The target is a GLPGLI family protein from Bacteroides graminisolvens, possibly just one domain of it.

Target sequence: MSTKKHLLISLTLVSSSLFAQNMKVVYQEEMRSFVQMNMSGSTSPKQEHVSKKEMVLLYNNGESVYEPVVNHSDEEAVPVQGSPGMKIVMMGNDVKVYKNQKAKEVISEEFIMDRKFLIVDSLKDYNWQLINEDREINGYKCKKATDKSGQTTAWYCLDVPVNDGPYMFWGLPGLIIQLEHQNKKVTATNIAQVSDSEYPIEKPKEGKKVTRKEFDETMMKKMKEMGMPSAGGANVKVNIIQR

The site comprises several strands, including one near the C terminus, together with methionine-rich loops and a helix. The binder has 64 residues, forming four strands and a helix.

Starting design: MMIFKEKGMTATVEADEKNGEIYINVEIPKGTSEEDLEKLLRKILSKLRQFYPLDIMDIEVKIE

This is the structural model for those sequences.
């Protein structure tokens, strides 16, 4: 009697899990930068610093959003060489990227100063080069791909038949489990089915709607007004004087 | 040039476009807490991060 009741409960739960679900992928982002911290007559060599944060991809039927984990620490502390106990807190840019594969659309939320923008773009065809190389990453059997430029390496898992991934990256015959692009390494650490009511996939609506070109031009104008270097990054030198 | 003033601290942000450098010069009163200084620097760096993604900024801090 009681054994049969437990079996019926199990079947009901399976049926419920197939209804109104989104796939949630937790990614750990590692970002490399080079930092030199000098304090009060102490000089230290430039050191590699690796910051980490968590991001989430929510996916269903060709629609996805990639965003920071709620309650994720938005701070990374960089230790100051030669002065233990002092740190400079560095904050990463929080970017939200929505993709719609049917509409071939990407919408990113980005800021210039305190103003929010919605960058509307077309979903890019990466022309992935599929490479016959295997790797197991966090228990996922992955194959390698590179984009046309060779600047992006992706490891994708055929056993998770989702053609999506972090940021604007998509279009492989499996979920992107690990992505290496510029100074970032993004690795999936968990995949689960979640309710679409608790974890909705919503097209961003708030902010000034611009193209990527218009956003870049606006950013360049603002940087020029402020005298900032216009391309390729910046070397930031902080000099602190006590009076 | 940007100027930040907070709790007796004064920070100026000056750029050298030619060399791709940004100088943040901070004058702090004696007795300024590390917490207050860190909060000010975070505010300034957060503004810069809107122009430069973290992956293309190299940061050097010197206290004199």
């Amino acid at each position: 009697m009681s054994t049969k009741k437990h079996l019926l409960i199990s079947l009901t739960l399976v049926s419920s899990s197939l209804f109104a679900q989104n796939m949630k992928v937790v990614y750990q982002e590692e970002m490399r930068s080079f930092v030199q911290m000098n304090m009060s007559g102490s000089t230290s060599p430039k050191q590699e610093h690796v910051s980490k944060k968590e991001m989430v991809l929510l996916y269903n039927n060709g629609e996805s959003v990639y965003e920071p984990v709620v309650n994720h620490s938005d701070e990374e502390a960089v230790p100051v060489q030669g002065s233990p106990g002092m740190k400079i807190v560095m904050m990463g840019n929080d970017v939200k990227v929505y993709k719609n594969q049917k509409a071939k659309e990407v919408i990113s939320e980005e800021f210039i100063m305190d103003r929010k923008f919605l960058i509307v773009d077309s979903l890019k065809d990466y022309n992935w080069q599929l490479i016959n190389e295997d790797r197991e990453i966090n228990g996922y059997k992955c194959k390698k791909a590179t984009d046309k430029s060779g600047q992006t390496t992706a490891w994708y898992c055929l056993d998770v038949p989702v053609n999506d991934g972090p940021y604007m990256f998509w279009g492989l015959p499996g979920l992107i489990i690990q992505l290496e692009h510029q100074n970032k390494k993004v690795t999936a650490t968990n995949i689960a089915q979640v309710s679409d009511s608790e974890y909705p996939i919503e097209k961003p609506k708030e902010g000034k709607k611009v193209t990527r070109k218009e956003f870049d031009e606006t950013m360049m104008k603002k940087m020029k007004e402020m005298g900032m270097p216009s391309a390729g990054g910046a070397n930031v030198k902080v000099n602190i004087i006590q009076r | 040039m940007m100027i930040f003033k907070e709790k007796g601290m004064t920070a100026t942000v000056e750029a050298d476009e030619k060399n791709g450098e940004i100088y943040i010069n901070v004058e702090i009163p004696k007795g300024t807490s590390e917490e207050d200084l860190e909060k000010l620097l975070r505010k300034i760096l957060s503004k810069l991060r809107q122009f430069y993604p973290l992956d293309i900024m190299d940061i050097e801090v010197k206290i004199e």

All structures here are model-generated, and the binding effects are predicted from them rather than measured.

## Variant 1: position 42

Arginine 42 to leucine changes a binder helix residue that rests against the target's Val89 and Met91. Predicted binding is down from the starting design. No reliable pose emerges, so the cause is uncertain, but this spot may need arginine's reach or charge despite its hydrophobic neighbors.

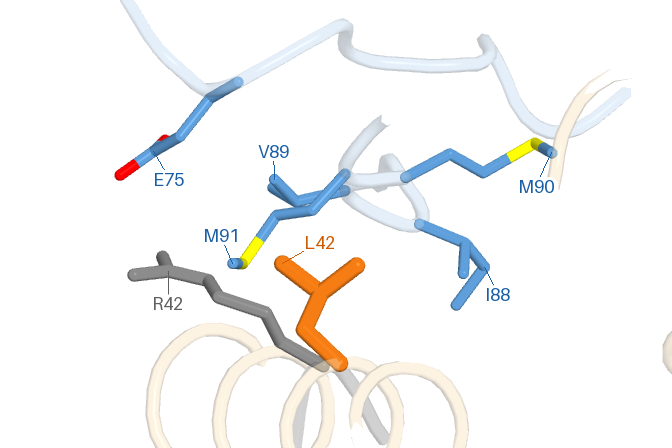
Arginine 42 to leucine, overlaid on the earlier pose near Val89 and Met91, with the old side chain gray, the new one orange and target residues blue. Each close-up shows one of several predicted models, with close polar atoms joined by dashes; the text counts only contacts that most of the models share.

## Variant 2: position 48

Leucine 48 to methionine replaces a helix side chain touching the target's Met228 and Val236. The predicted call is no real change in binding. Methionine only grazes Met228, and two contacts elsewhere disappear, suggesting some slack in this hydrophobic patch.

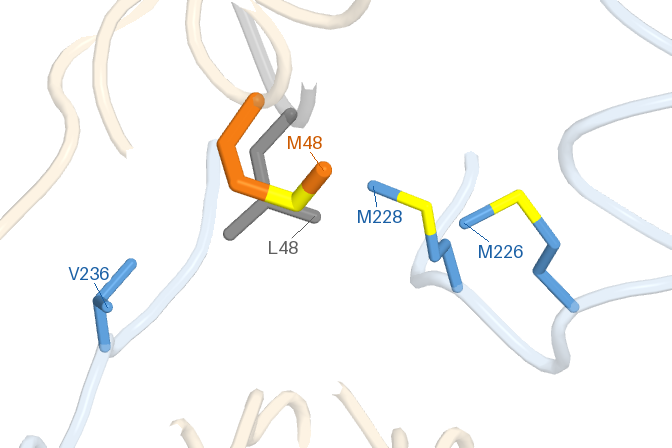
Leucine 48 to methionine, with target Met226, Met228 and Val236.

## Variant 3: position 34

Glutamate 34 to phenylalanine alters the early part of the helix, which lies against the target's Met86. Predicted affinity comes out even with the best design so far. The ring keeps the same partner, so extra hydrophobic surface seems to add little here.

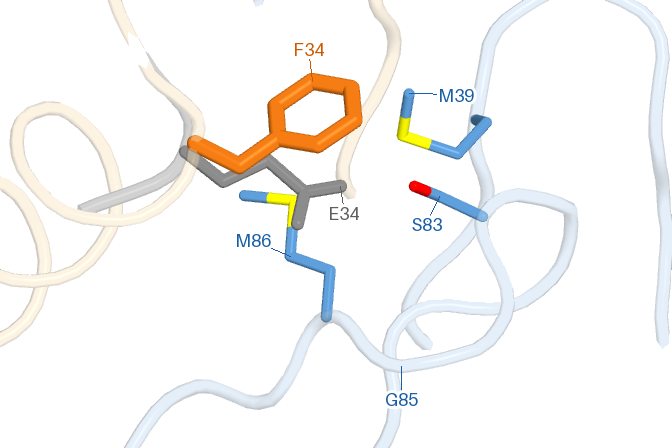
Glutamate 34 to phenylalanine, with target Met39, Gly85 and Met86.

## Variant 4: position 52

Tyrosine 52 to phenylalanine removes a hydroxyl from a binder loop. The tyrosine sits among the target's Met223, Met228, Pro229, Gly233 and Ala234, and hydrogen-bonds to the Pro229 backbone. The mutation is expected to lower affinity. The variant's pose is uncertain, but since only the hydroxyl differs, that bond probably helps anchor the ring.

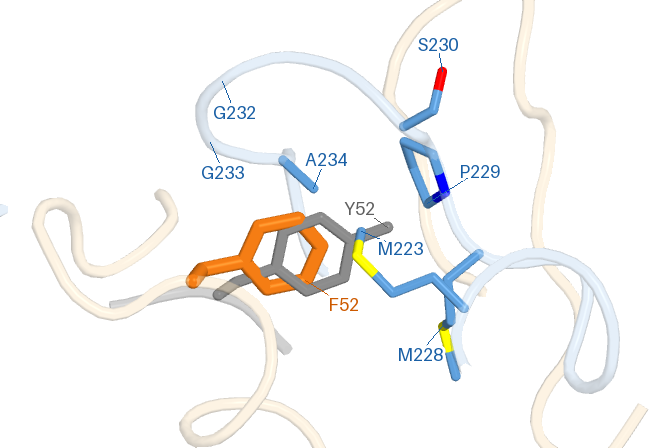
Tyrosine 52 to phenylalanine, with target Met223, Met228, Pro229 and Ala234.

## Variant 5: position 1

Methionine 1 to valine changes the binder's N terminus, which has no stable contact with the target. Predicted binding is flat against the best design so far. Valine just brushes the target's Met226, apparently too lightly to matter.

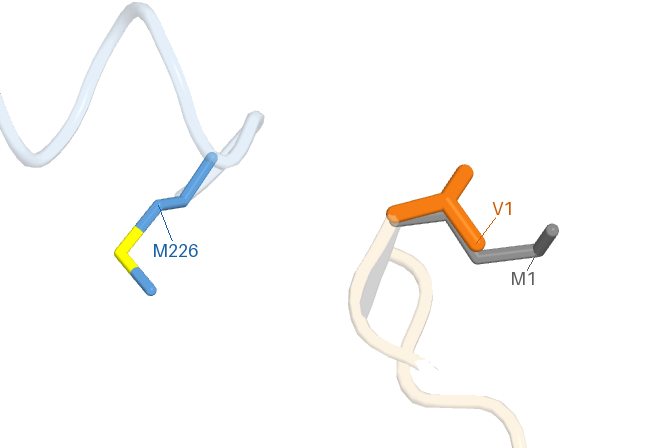
Methionine 1 to valine, with target Met226.

## Variant 6: positions 38 and 55

Glutamate 38 to glutamine comes with aspartate 55 to histidine. In the helix, Glu38 touches the target's Lys87 and hydrogen-bonds to its backbone. In the loop that follows, Asp55 lies against the target's Asn183 and bonds to it through its own backbone.

The prediction is greatly enhanced binding, and both mutations are carried forward. Gln38 keeps the old contacts. His55 retains the Asn183 bond, adds one to the target's Gly232 backbone and settles against Gly232 and Gly233. Nearby, binder Leu54 and Asp58 gain contacts with target Gln182 and Lys46, respectively. A ring bridging two target loops is a plausible explanation, but both mutations also remove negative charge, and neither is tested alone.

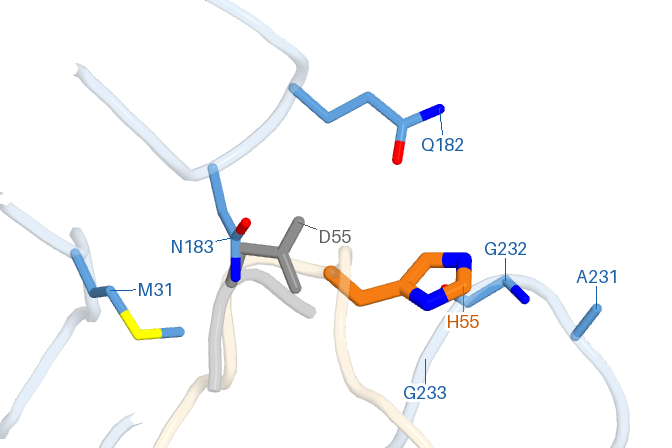
Aspartate 55 to histidine, with target Gln182, Asn183, Gly232 and Gly233.

## Variant 7: positions 49 and 58

Arginine 49 to serine is paired with aspartate 58 to tyrosine. The helix residue Arg49 touches the target's Met31. Asp58, on the binder's fourth strand, forms a salt bridge with target Lys46 and a backbone bond with Val236.

Predicted affinity comes out behind the best design so far. Ser49 bonds to the target's Met91 backbone, while Tyr58 reaches Phe34, Gln36, Lys46 and Asn235. These contacts may not repay the loss of the salt bridge and the His55 bond to Gly232, though the two mutations' effects cannot be separated.

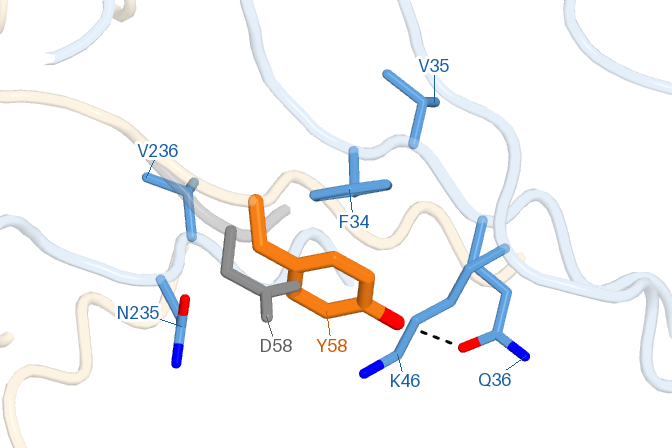
Aspartate 58 to tyrosine, with target Phe34, Gln36, Lys46 and Asn235.

## Variant 8: position 1

Methionine 1 to glycine strips the side chain from the N terminus, which still has no lasting target contact. This is expected to lower affinity sharply. Gly1 forms a backbone bond with the target's Gly227, but the pose shifts and binder Gly20 trades its backbone partner Asn235 for Gly233. Since valine is tolerated, glycine's flexibility may be what unsettles the fit.

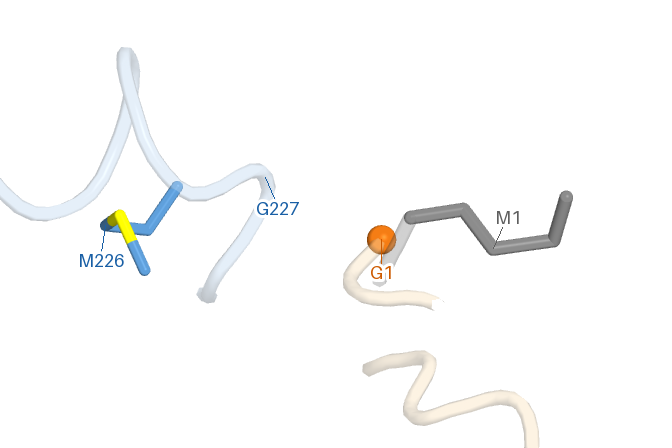
Methionine 1 to glycine, with the old binder overlaid on the new pose beside target Met226 and Gly227.

## Variant 9: position 64

Glutamate 64 to leucine changes the binder's C terminus, which pairs with the target's Ile240 through its backbone. Predicted binding stays level. Leucine keeps that bond and also touches Ile241, suggesting that the backbone does most of the work here.

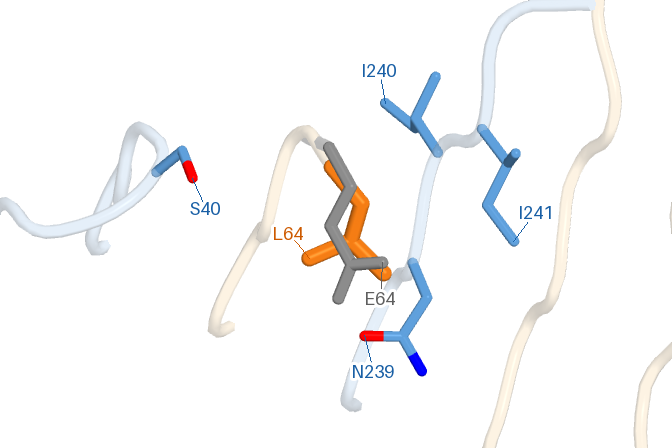
Glutamate 64 to leucine, with target Ile240 and Ile241.

## Variant 10: position 49

Arginine 49 to glutamine shortens and neutralizes the side chain touching the target's Met31. The predicted call is reduced binding. Gln49 hydrogen-bonds with target Met91 and Asn93, but the Met31 contact goes, along with binder Leu54's contact with Gln182 and both His55 hydrogen bonds. Arginine may help seat that loop, which would also fit the serine variant.

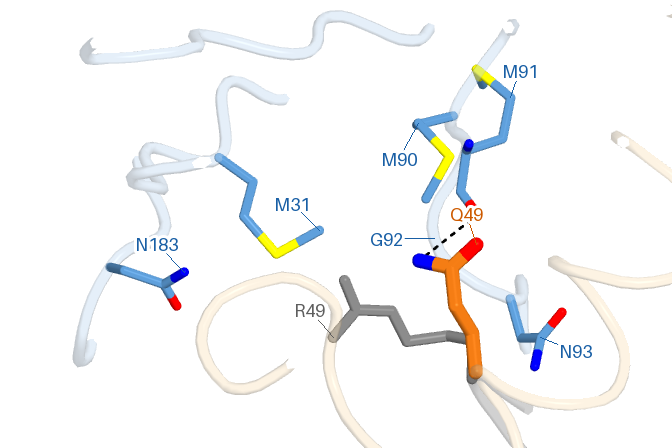
Arginine 49 to glutamine, with target Met31, Met91 and Asn93.

## Variant 11: position 58

Aspartate 58 to leucine puts a hydrocarbon in place of the acid paired with the target's Lys46. Predicted affinity comes out far behind the best design so far. Leu58 holds no consistent contact, not even the backbone bond to Val236, and binder His55 lets go of Asn183. The salt bridge may secure both the strand and the preceding loop.

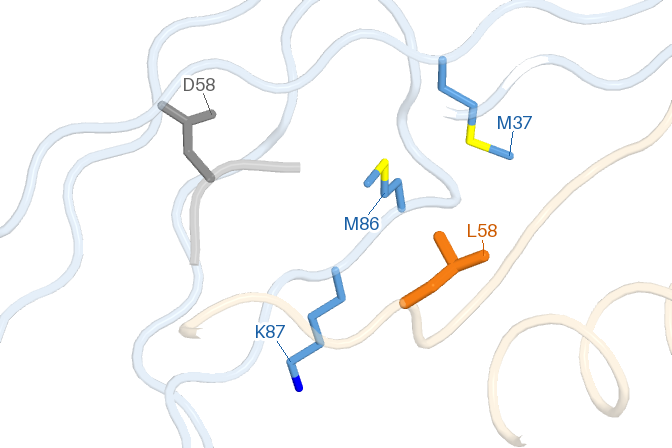
Aspartate 58 to leucine, with the old binder overlaid on the new pose and target Met37, Met86 and Lys87 drawn.

## Variant 12: position 26

Valine 26 to serine changes the binder's third strand, where valine touches the target's Ile240 and makes backbone bonds with Asn239 and Ile241. The mutation is expected to raise affinity and is carried forward. Serine keeps both bonds but gives up the Ile240 contact, while binder Glu64 gains a backbone bond with target Gln242. A smaller side chain may let the strands pair further, though the contacts do not fully explain the gain.

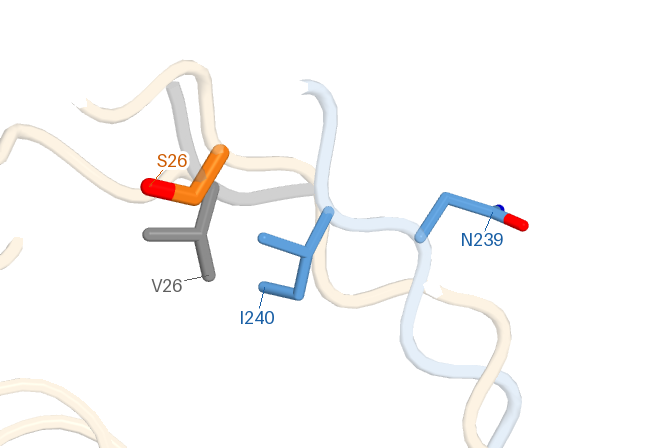
Valine 26 to serine, with target Asn239 and Ile240.

## Variant 13: positions 24 and 50

Isoleucine 24 to methionine accompanies glutamine 50 to arginine. Ile24, on the third strand, meets the target's Val236 and Val238 and pairs with Lys237 and Asn239. Gln50, on the helix, touches target Phe111 and Met113 and hydrogen-bonds to Asn93 and the Met113 backbone.

Predicted binding is down steeply, and no dependable pose is found. Methionine may suit the strand less well, or arginine may crowd glutamine's site. Either mutation could be responsible.

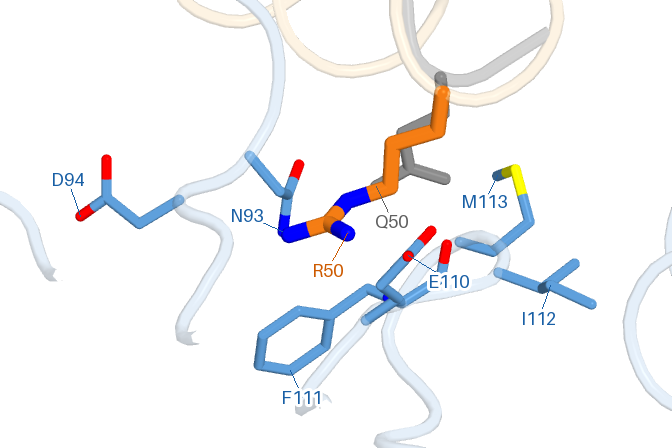
Glutamine 50 to arginine, overlaid on the earlier pose near target Asn93, Phe111 and Met113.

## Variant 14: position 58

Aspartate 58 to asparagine keeps the shape but removes the charge facing the target's Lys46. The prediction is much weaker binding. Asn58 retains the Val236 backbone bond and hydrogen-bonds to target Asn235, but the salt bridge goes and binder His55 again loses Asn183. With so similar a side chain, the missing charge is the likeliest cause, consistent with the leucine and tyrosine variants.

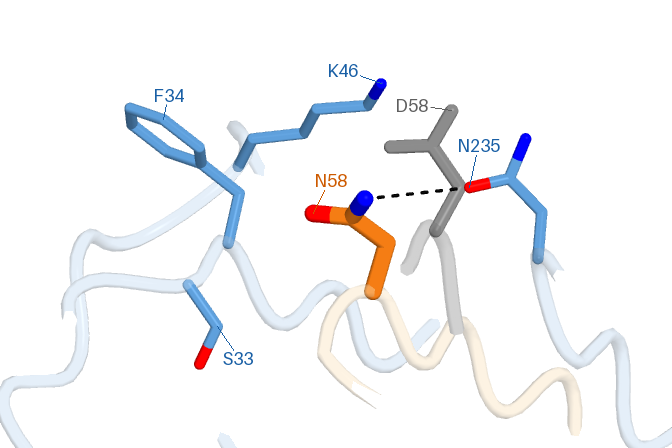
Aspartate 58 to asparagine, with target Lys46 and Asn235.

## Variant 15: position 57

Methionine 57 to isoleucine alters the loop just before the fourth strand. Methionine touches the target's Met90 and Ala234 and makes a backbone bond with Phe34. Predicted affinity comes out ahead, and the mutation is kept. Ile57 preserves the bond and the Met90 contact while exchanging Ala234 for Val236, and binder Leu54 gains target Lys184. A branched, less flexible side chain probably fits this hydrophobic space more snugly.

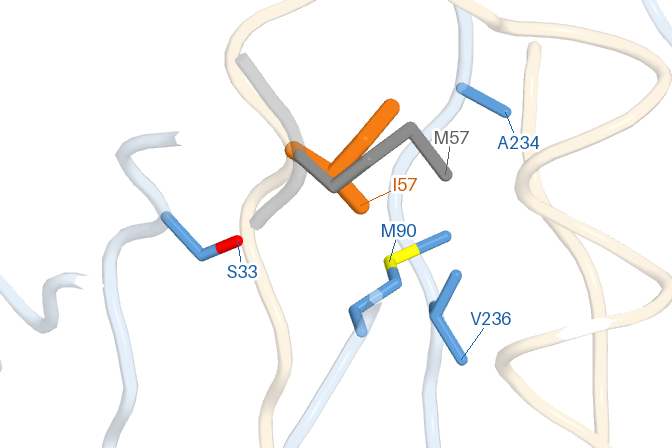
Methionine 57 to isoleucine, with target Met90, Ala234 and Val236.

## Variant 16: position 57

Isoleucine 57 to tyrosine enlarges the residue lying against the target's Met90 and Val236. This is expected to lower affinity greatly. The model cannot place the variant with confidence, but a space that accepts methionine and isoleucine may be too tight for a polar-tipped ring.

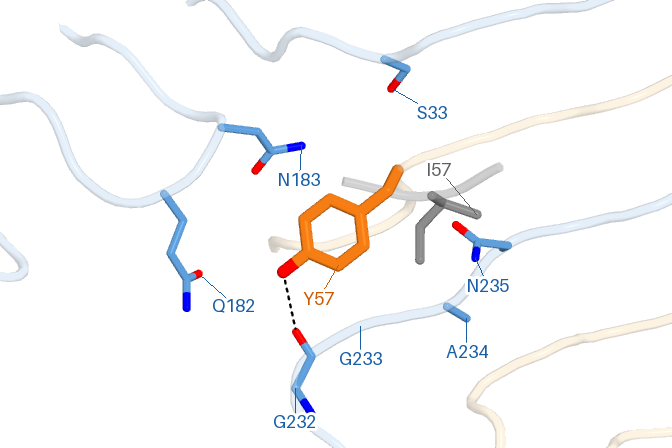
Isoleucine 57 to tyrosine, with target Ser33, Asn183, Gly233 and Ala234.

## Variant 17: positions 1 and 23

Methionine 1 to glycine is combined with tyrosine 23 to threonine. Met1 has no persistent target contact, while Tyr23, on the third strand, lies along the target's Lys237. Predicted binding is far below the best design so far. Thr23 still touches Lys237 and Gly1 grazes Gly227, but the pose shifts, pulling binder Ala15 and Ile22 off target Met228. Glycine alone also shifts the pose in variant 8, so it is the likelier cause, and threonine's effect remains unknown.

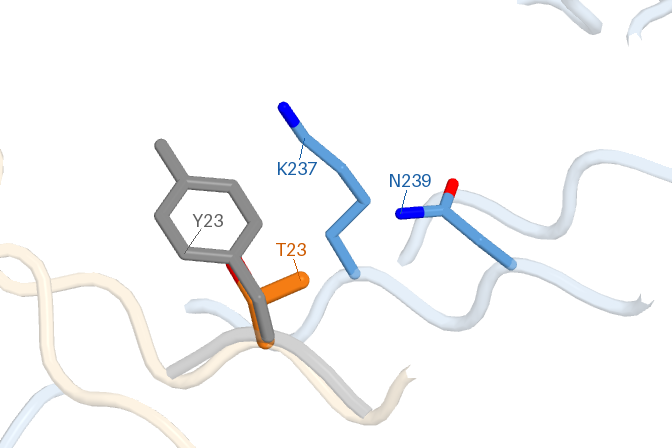
Tyrosine 23 to threonine, with the old binder overlaid on the new pose beside target Lys237 and Asn239.

## What the predictions favor

The best design overall is variant 15, which carries valine 26 to serine, glutamate 38 to glutamine, aspartate 55 to histidine and methionine 57 to isoleucine. Its interface is modelled confidently, and its predicted binding is far better than the starting design's.

Final design: MMIFKEKGMTATVEADEKNGEIYINSEIPKGTSEEDLQKLLRKILSKLRQFYPLHIIDIEVKIE

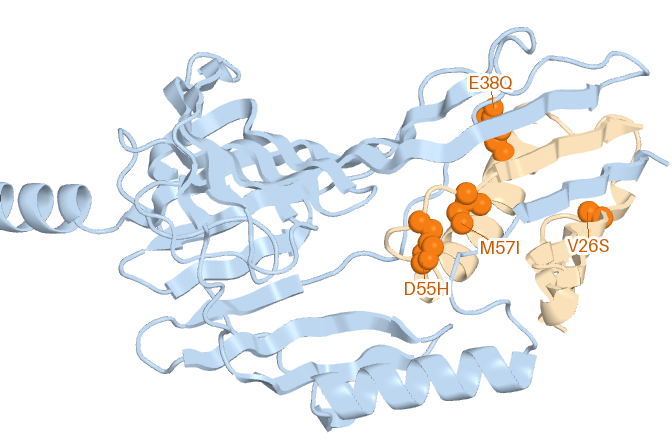
The final complex, with the target pale blue, the binder pale orange and side chains that differ from the start as orange spheres.

Backbone pairing frames the modelled interface. The binder's third and fourth strands flank the target's C-terminal strand, and the fourth also pairs with target Phe34 through Ser40. Binder Phe51 sits among the target's methionines, although no variant tests it.

Within that frame, the predictions favor aspartate at binder position 58 facing target Lys46, a branched aliphatic residue at 57, tyrosine with its hydroxyl at 52, and small serine at 26. They favor arginine at 42 and 49, and histidine at 55 together with glutamine at 38. Ile24 and Gln50 are best retained until tested separately.

Positions 34, 48 and 64 tolerate the hydrophobic replacements tried, as position 1 does valine, with no predicted gain. The changes to avoid are a neutral residue at 58, a bulky ring at 57, glycine at 1, and substitutions that loosen the binder's Leu54 and His55 from the target's Gln182 and Asn183.